# Fitting a nanobody to the loops of a transglycosylase SLT domain

This site posed a problem of mixed chemistry. Exposed hydrophobic side chains lay among acidic groups, amides and loop backbone, so a binder had to cover greasy surface without leaving buried polar atoms unpaired. The target was a transglycosylase SLT domain-containing protein from a marine sediment metagenome, and the binder was a nanobody.

Target sequence: MALGGTVSYTALGEIVAGYDWPTNEAFQVVDCESRWNPLAVSWAGSRGLMQLMPVHAWRFAARGWDYWTDVFVPERNVAIGYELWLEQGWIPWDCY

Starting nanobody: EVQLVESGGGLVQAGGSLRLSCVASGITLSGYTTAWYRQPPGNERDWVATIKGSSTVYADSVKGRFTVSRDNAKNTLYLQMNSLEPEDTATYYCWDKRRDIWGQGTLVTVSS

In silico complex, binder last:
């Protein structure tokens, strides 16, 4: 039970589906990576809906964001995940 | 403990080649996500290439010139760099996703 808020799967699903990656693949990756928990933290330090590692902090900073807090904001986490997907496809995610 | 150690950097003229090595200990590289990054002098770290299992992907700036490979028996990741350009001058790092660890880096200087 990592979510303490009221964010529904519908709202999270709409965020993820808002990008032009294959929606069913993106849903599968998010489900496997975080179980749709935007507050998820792994033992290795990956964080948020798409389990982004600290190596990606510069991507947040380039947008005026702070990785350590903004990685847990669903919209910002997924925006950076999409940037990474445009760059590398699904290779960065072990769940794929 | 878990450690990554890069080597093979040096001074090379434009058009030349180098092969970098990243020897891992305490963690098995086979089948998992590892990557090469580089940090040009005075700049931020840039992504170069990622390997996961047998799949590889490269930054556009290095496609066709750089090749990642892995020797599982030696637990070693390689970066073969051909047709080097001055813009490739950087400290090169390997990175392991599972442990979020970096090597110490190896300096590549490409002279024109």
């Amino acid at each position: 039970m990592a979510l303490g808020g009221t964010v529904s799967y519908t709202a999270l699903g709409e965020i993820v589906a808002g990008y032009d990656w294959p929606t069913n693949e993106a849903f599968q990756v998010v489900d496997c990576e975080s179980r749709w928990n935007p507050l998820a933290v792994s033992w290795a330090g990956s964080r948020g809906l798409m389990q982004l590692m600290p190596v990606h902090a510069w991507r947040f900073a380039a947008r005026g964001w702070d990785y350590w807090t903004d990685v847990f904001v669903p919209e910002r986490n997924v925006a950076i995940g999409y940037e990474l997907w445009l760059e590398q496809g699904w290779i960065p995610w072990d769940c794929y | 403990e878990v450690q990554l150690v890069e080597s093979g950097g040096g001074l090379v003229q434009a058009g030349g080649s180098l092969r970098l090595s990243c020897v891992a200990s305490g963690i098995t590289l086979s089948g998992y996500t590892t990557a090469w990054y580089r940090q040009p002098p005075g700049n931020e770290r840039d992504w170069v290439a990622t390997i996961k299992g047998s799949s590889t992907v490269y930054a556009d700036s290095v496609k066709g010139r750089f090749t990642v490979s892995r020797d599982n028996a030696k637990n070693t990741l390689y970066l073969q760099m051909n047709s080097l350009e001055p813009e490739d001058t950087a400290t090169y790092y390997c990175w392991d996703k599972r442990r979020d660890i970096w090597g110490q880096g190896t300096l590549v200087t490409v002279s024109s």

All structures were predicted, and every gain, loss or preservation of binding was judged by computation rather than measured. Numbering runs sequentially along each chain and follows no antibody scheme. Each candidate was built on the baseline, the leading design at that point, and compared with it.

## The CDR3 base, the CDR2 strand and CDR1

The first candidate carried p.Trp95Tyr, at a CDR3 tryptophan that rested against target Met53 and Val55. The model indicated a weaker interface, and the edit was dropped. No reliable bound arrangement emerged, so the new contacts could not be read. Tyrosine's smaller, more polar ring may have covered this hydrophobic patch less well.

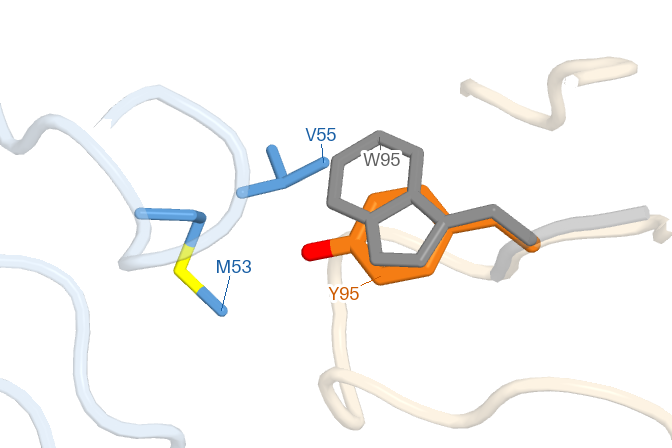
The p.Trp95Tyr edit beside target Met53 and Val55, with the old side chain in gray, the new one in orange and target residues in blue. In every panel, a dashed line is a polar contact in that particular model; the text counts only contacts that most of the models share.

In CDR2, p.Val57Ala trimmed a side chain lying against target Gln88 and Ile91. Predicted binding stayed about level, and the baseline stood. Alanine kept Gln88 but lost Ile91, and the salt bridge from binder Lys97 to target Asp94 also disappeared. Neither contact seemed indispensable here.

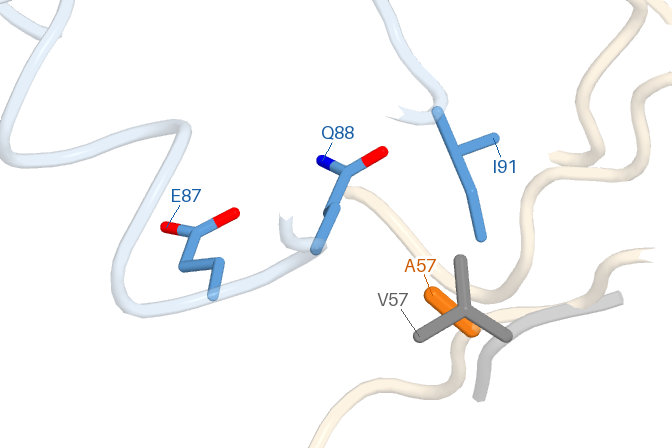
The p.Val57Ala edit with target Glu87, Gln88 and Ile91.

The CDR1 edit p.Thr34Met replaced a residue with no consistent target contact. Computed affinity turned out higher, and this candidate became the baseline. Methionine made no consistent contact either, so the interface offered no explanation. This position usually points into a nanobody's core, where better packing might have steadied CDR1.

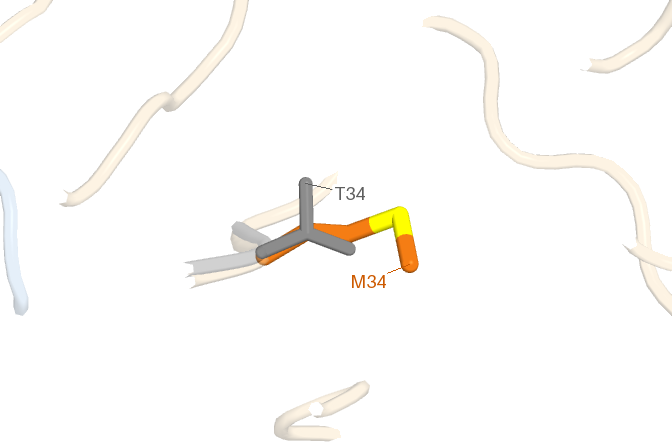
The p.Thr34Met edit, with no target residue near enough to draw.

## The Trp43 rim and the surface around Ile91

Binder Arg99, in CDR3, lay against target Trp43. With p.Arg99Asn, modelled binding appeared essentially unaffected, and arginine was retained. Asparagine only grazed the indole, suggesting that this contact contributed little.

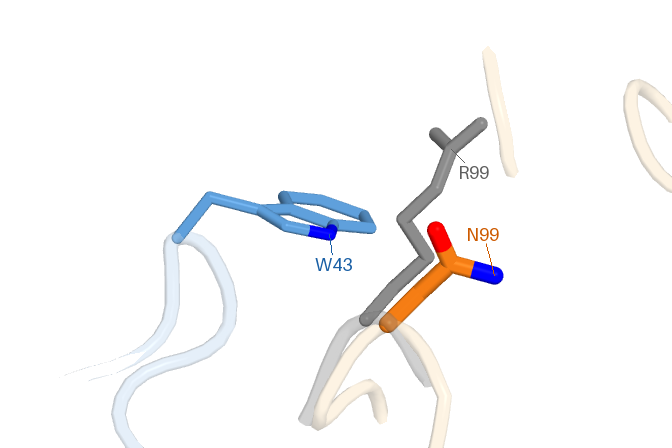
The p.Arg99Asn edit beside target Trp43.

The pair p.Lys52Gln/p.Arg99Tyr changed that same arginine along with a CDR2 lysine, which leaned on target Ile91 and hydrogen-bonded to the backbone of target Trp93. This candidate was predicted to engage the target far less tightly than the baseline and was discarded. Gln52 hydrogen-bonded to target Asp94 and the backbone of Ile91 and Trp93, but no longer packed against Ile91. Tyr99 still met Trp43, and binder Asp100 picked up target Pro54. Losing lysine's charge and aliphatic stem was a plausible cause, although the two edits could not be separated.

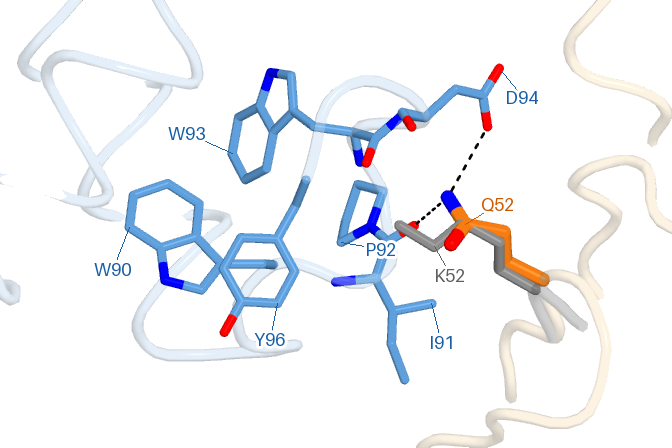
The p.Lys52Gln edit against the target loop from Trp90 to Asp94, with Tyr96.

Next came p.Ser55Asn, at a CDR2 serine touching target Ile91. Computed binding was little changed, and serine stayed. Asparagine made the same contact, so there was apparently room for a slightly larger polar group but no benefit from it.

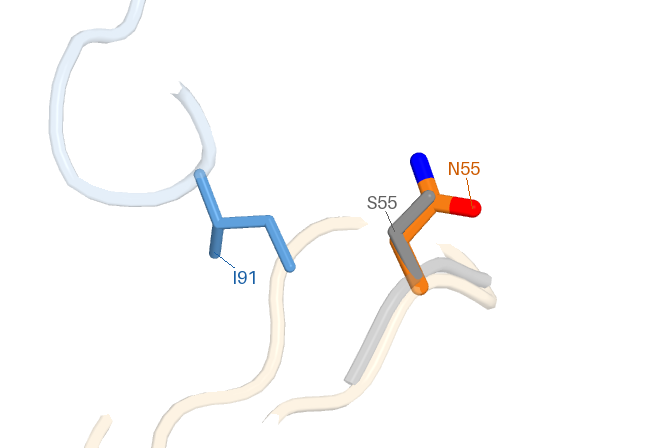
The p.Ser55Asn edit beside target Ile91.

In p.Val57Leu/p.Asp100Met, the valine had contacted target Gln88 and Ile91, and the CDR3 aspartate target Met53. The model indicated a much weaker interface, and neither edit was kept. It could not place this binder with confidence. Leucine may have crowded its site, or methionine may have disturbed CDR3, but the pairing left the cause open.

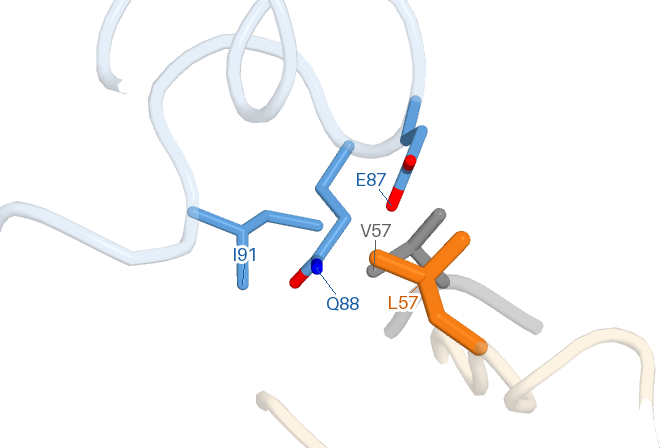
The p.Val57Leu edit with target Glu87, Gln88 and Ile91.

The edit p.Val57Thr put a hydroxyl in place of one methyl on the valine facing target Gln88 and Ile91. Predicted binding dropped, and valine remained. Threonine preserved both contacts. Since alanine had been tolerated, the likely cost was putting a polar group beside Ile91, where it would shed water for little return.

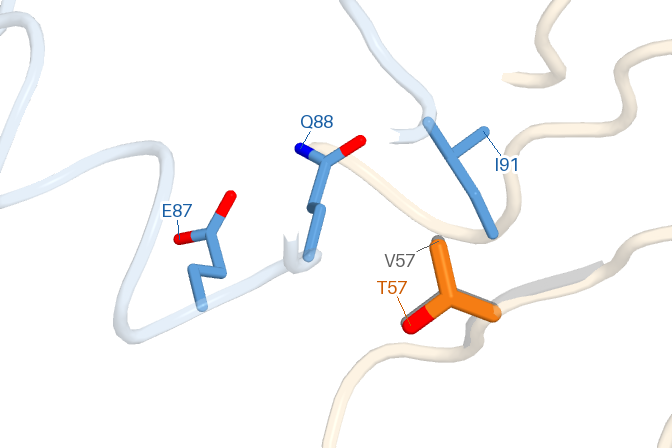
The p.Val57Thr edit with target Glu87, Gln88 and Ile91.

Binder Thr56, next door, only brushed target Ile91. After p.Thr56Trp, computed affinity was about the same, and the baseline held. Even tryptophan scarcely reached Ile91, probably because this position pointed mostly toward solvent.

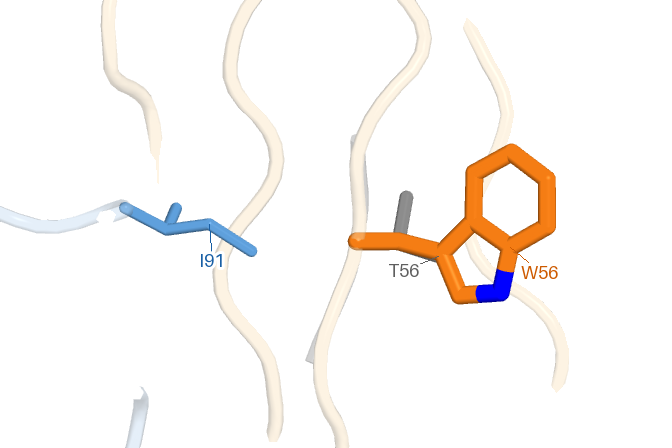
The p.Thr56Trp edit near target Ile91.

## CDR3 along Met53, Val55 and Trp43

The edit p.Trp95Asp put a carboxylate where the indole had covered target Met53 and Val55. Modelled binding appeared greatly diminished, and the candidate was set aside. No dependable complex was predicted. Aspartate would both strip away hydrophobic cover and bring charge to a nonpolar patch, consistent with a larger penalty than tyrosine's.

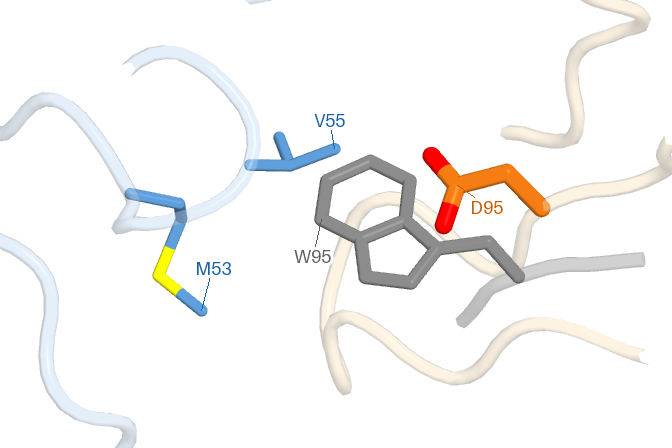
The p.Trp95Asp edit beside target Met53 and Val55.

Binder Arg98 made only glancing contact with target Trp43 and Ala44. The candidate bearing p.Arg98Tyr was predicted to bind about as tightly as the baseline and was not adopted. Tyrosine did settle against Trp43, but as at position 99, the extent of contact with this ring seemed to matter little.

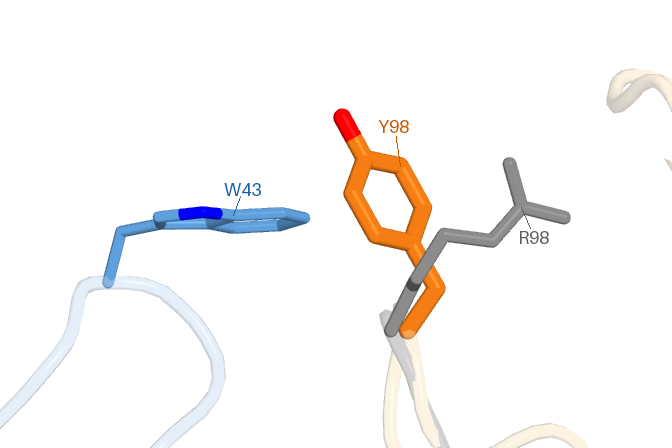
The p.Arg98Tyr edit beside target Trp43.

The pair p.Gly53Asn/p.Asp100Asn altered a CDR2 glycine with no regular target contact and the aspartate lying on target Met53. Predicted binding was enhanced, and both edits entered the baseline. Binder Asn53 remained out of steady contact, while Asn100 kept Met53. A neutral amide may have been easier to bury against methionine than a carboxylate, or Asn53 may have shaped CDR2. Neither edit was tried alone.

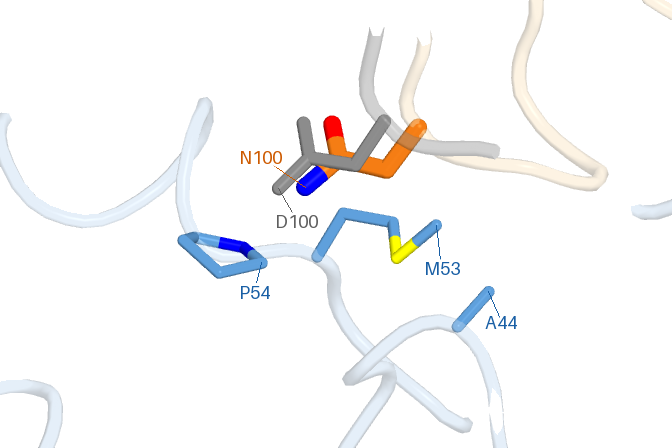
The p.Asp100Asn edit with target Ala44, Met53 and Pro54.

## Gln88 and the loop from Ile91 to Asp94

Two threonines changed in p.Thr33Asp/p.Thr50Leu. Binder Thr33, in CDR1, touched target Pro92 and hydrogen-bonded to the Ile91 backbone and to Asp94, using its own backbone as well for the latter. Binder Thr50, in CDR2, hydrogen-bonded to target Gln88 and rested on Ile91. The model indicated a severely weakened interface, so both threonines stayed. The binder's placement became uncertain. Asp33 could have repelled Asp94, and leucine could not supply the bond to Gln88; either might have sufficed.

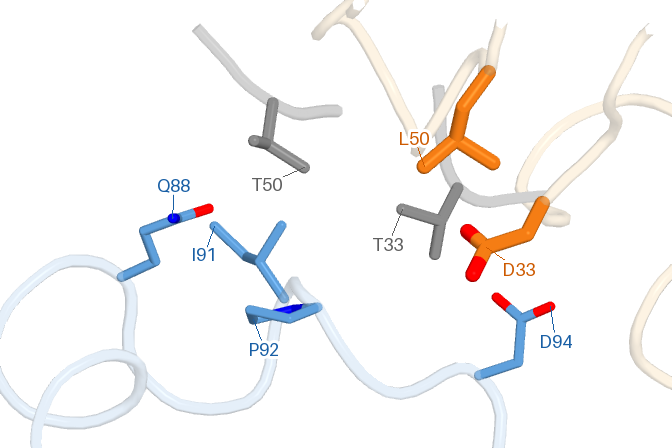
The p.Thr33Asp/p.Thr50Leu edits with target Gln88, Ile91, Pro92 and Asp94.

The single edit p.Thr50Met addressed the threonine spanning target Gln88 and Ile91. Predicted binding fell sharply, and the baseline was unchanged. Again no trustworthy complex emerged. Methionine lacked the hydroxyl and was probably too long for the space.

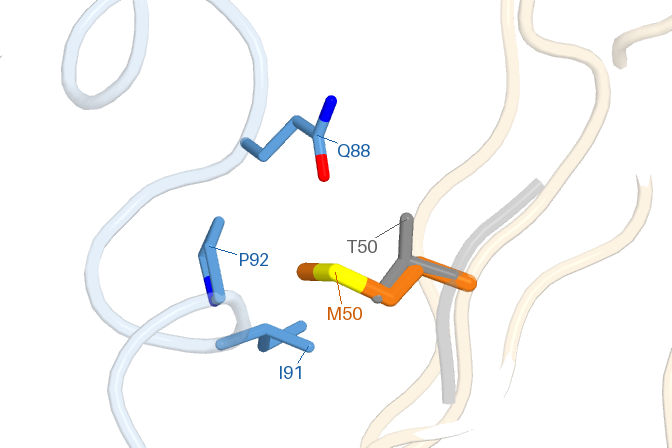
The p.Thr50Met variant laid onto the baseline's pose, with target Gln88, Ile91 and Pro92.

In p.Thr33Asp/p.Ser55Asp, acids replaced the threonine bonded to the target's Ile91–Asp94 loop and the serine touching Ile91. Computed affinity turned out far lower, and both edits were rejected. The model found no convincing way to dock this candidate. Repulsion between binder Asp33 and target Asp94 was again plausible, but so was a penalty for charge beside Ile91, and Asp33 was never tested alone.

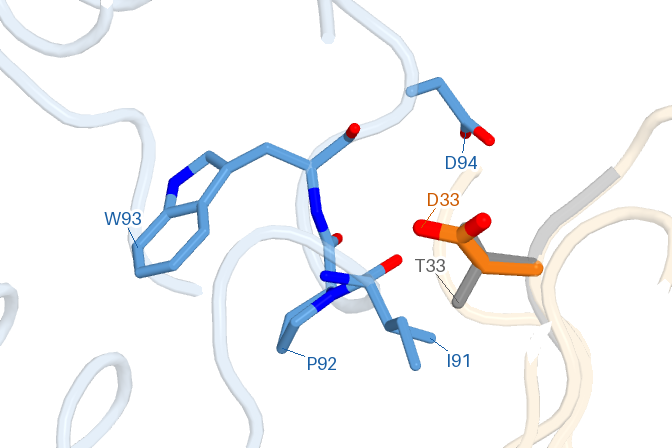
The p.Thr33Asp edit laid onto the baseline's pose, with target Ile91, Pro92, Trp93 and Asp94.

The edit p.Thr33Ile kept the branching of the threonine on that loop but removed its hydroxyl. Modelled binding appeared enhanced, and this became the baseline. Isoleucine gave up the hydrogen bonds and packed against target Pro92, Trp93 and Asp94. Binder Lys97 meanwhile exchanged packing on Pro92 for a hydrogen bond to its backbone. Broader nonpolar contact apparently outweighed the lost bonds, which may have barely repaid their cost in desolvation.

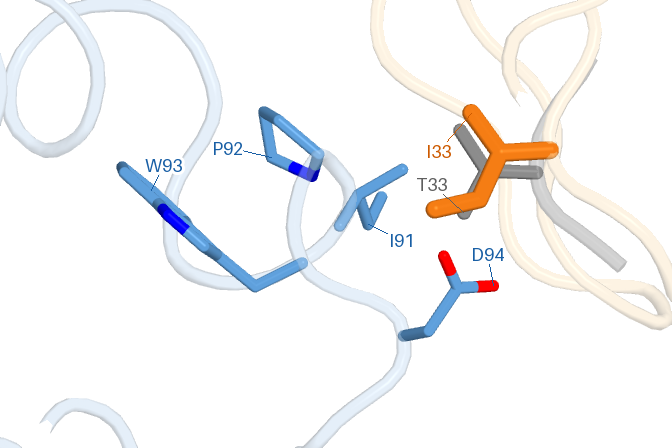
The p.Thr33Ile edit with target Ile91, Pro92, Trp93 and Asp94.

With p.Thr50Gly, the side chain contacting target Gln88 and Ile91 was removed altogether. This binder was expected to engage the target far less tightly than the baseline, which stood. Glycine lost the hydrogen bond and hardly reached Ile91. Since both larger and smaller residues had fared badly, the site seemed to need threonine's compact shape, its hydroxyl, or both.

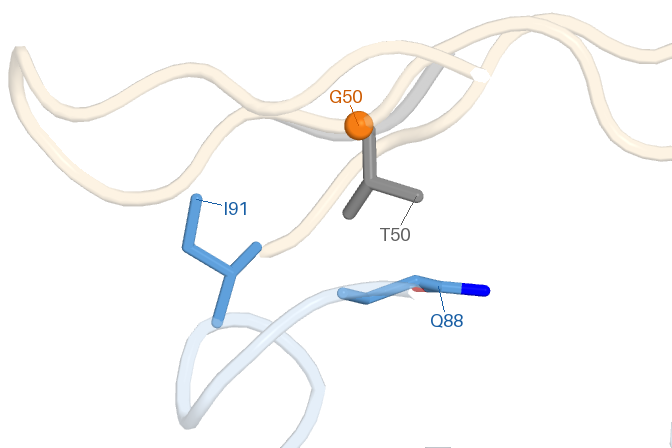
The p.Thr50Gly edit with target Gln88 and Ile91.

Next was p.Lys52Val, at the lysine that now hydrogen-bonded to the backbone of target Trp90 and Trp93 while lying along Ile91. Predicted binding was greatly diminished, and lysine was kept. No bound geometry could be assigned with confidence. Valine could neither reach the carbonyls nor donate to them. The earlier glutamine candidate hinted that neutral donors might not suffice either, though it carried another edit.

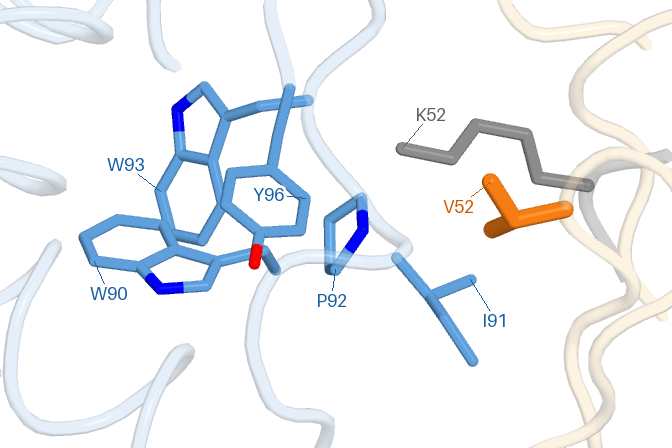
The p.Lys52Val variant laid onto the baseline's pose, with target Trp90, Ile91, Pro92, Trp93 and Tyr96.

## The Met53 and Val55 patch

The edit p.Trp95Ile substituted an aliphatic side chain for the indole on target Met53 and Val55. The model indicated a far weaker interface, and tryptophan stayed. As with tyrosine and aspartate, the complex was poorly defined. Hydrophobicity alone was apparently insufficient, and the patch seemed to call for a broad, flat ring.

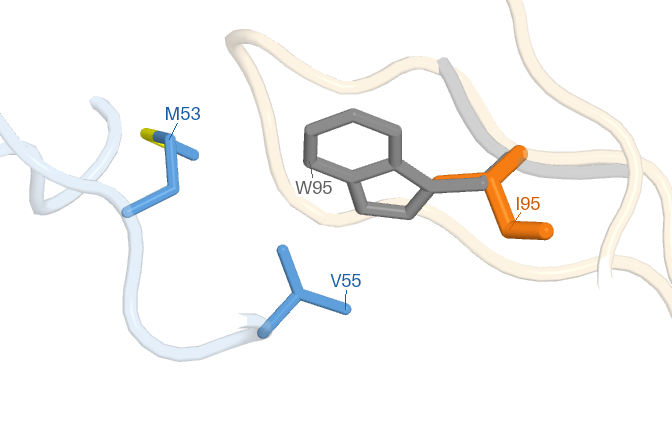
The p.Trp95Ile variant laid onto the baseline's pose, with target Met53 and Val55.

## What the site asked of a binder

The best design overall carried p.Thr33Ile/p.Thr34Met/p.Gly53Asn/p.Asp100Asn. It was predicted to bind far better than the starting nanobody, with a confidently modelled interface.

Final nanobody: EVQLVESGGGLVQAGGSLRLSCVASGITLSGYIMAWYRQPPGNERDWVATIKNSSTVYADSVKGRFTVSRDNAKNTLYLQMNSLEPEDTATYYCWDKRRNIWGQGTLVTVSS

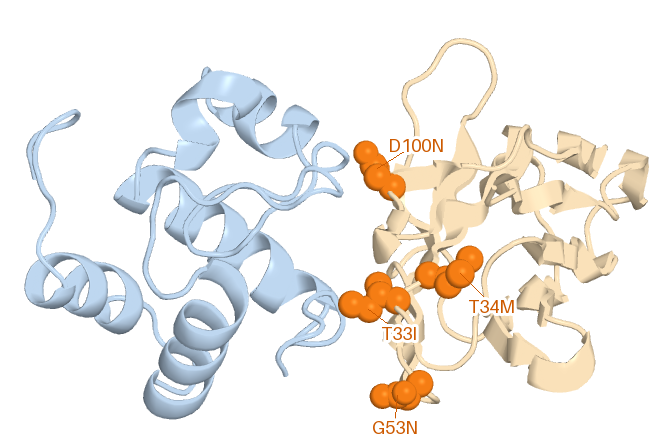
The final complex, with the target in pale blue, the binder in pale orange and side chains differing from the start as orange spheres.

The predictions favored a large aromatic at binder position 95, where only tryptophan served against target Met53 and Val55. Around target Ile91, they favored binder Thr50, small and able to hydrogen-bond to Gln88, and binder Lys52, long and positively charged enough to engage the loop backbone. Position 33 did best with a branched hydrophobe against target Pro92 and Trp93, and position 57 with a small nonpolar residue. Binder Met34 helped, apparently indirectly, while Asn53 and Asn100 were favored as a pair.

Binder Tyr37 and Trp102 on target Val55, Trp47 on Glu87 and Gln88, and Lys97 at Met53, Pro92 and Asp94 completed the core but were never edited. Binder positions 55, 56, 98 and 99 each tolerated a single substitution without gain. The predictions argued against shrinking Trp95, resizing Thr50, replacing Lys52 or putting a hydroxyl at position 57 and, less conclusively, against adding acids near target Ile91 and Asp94.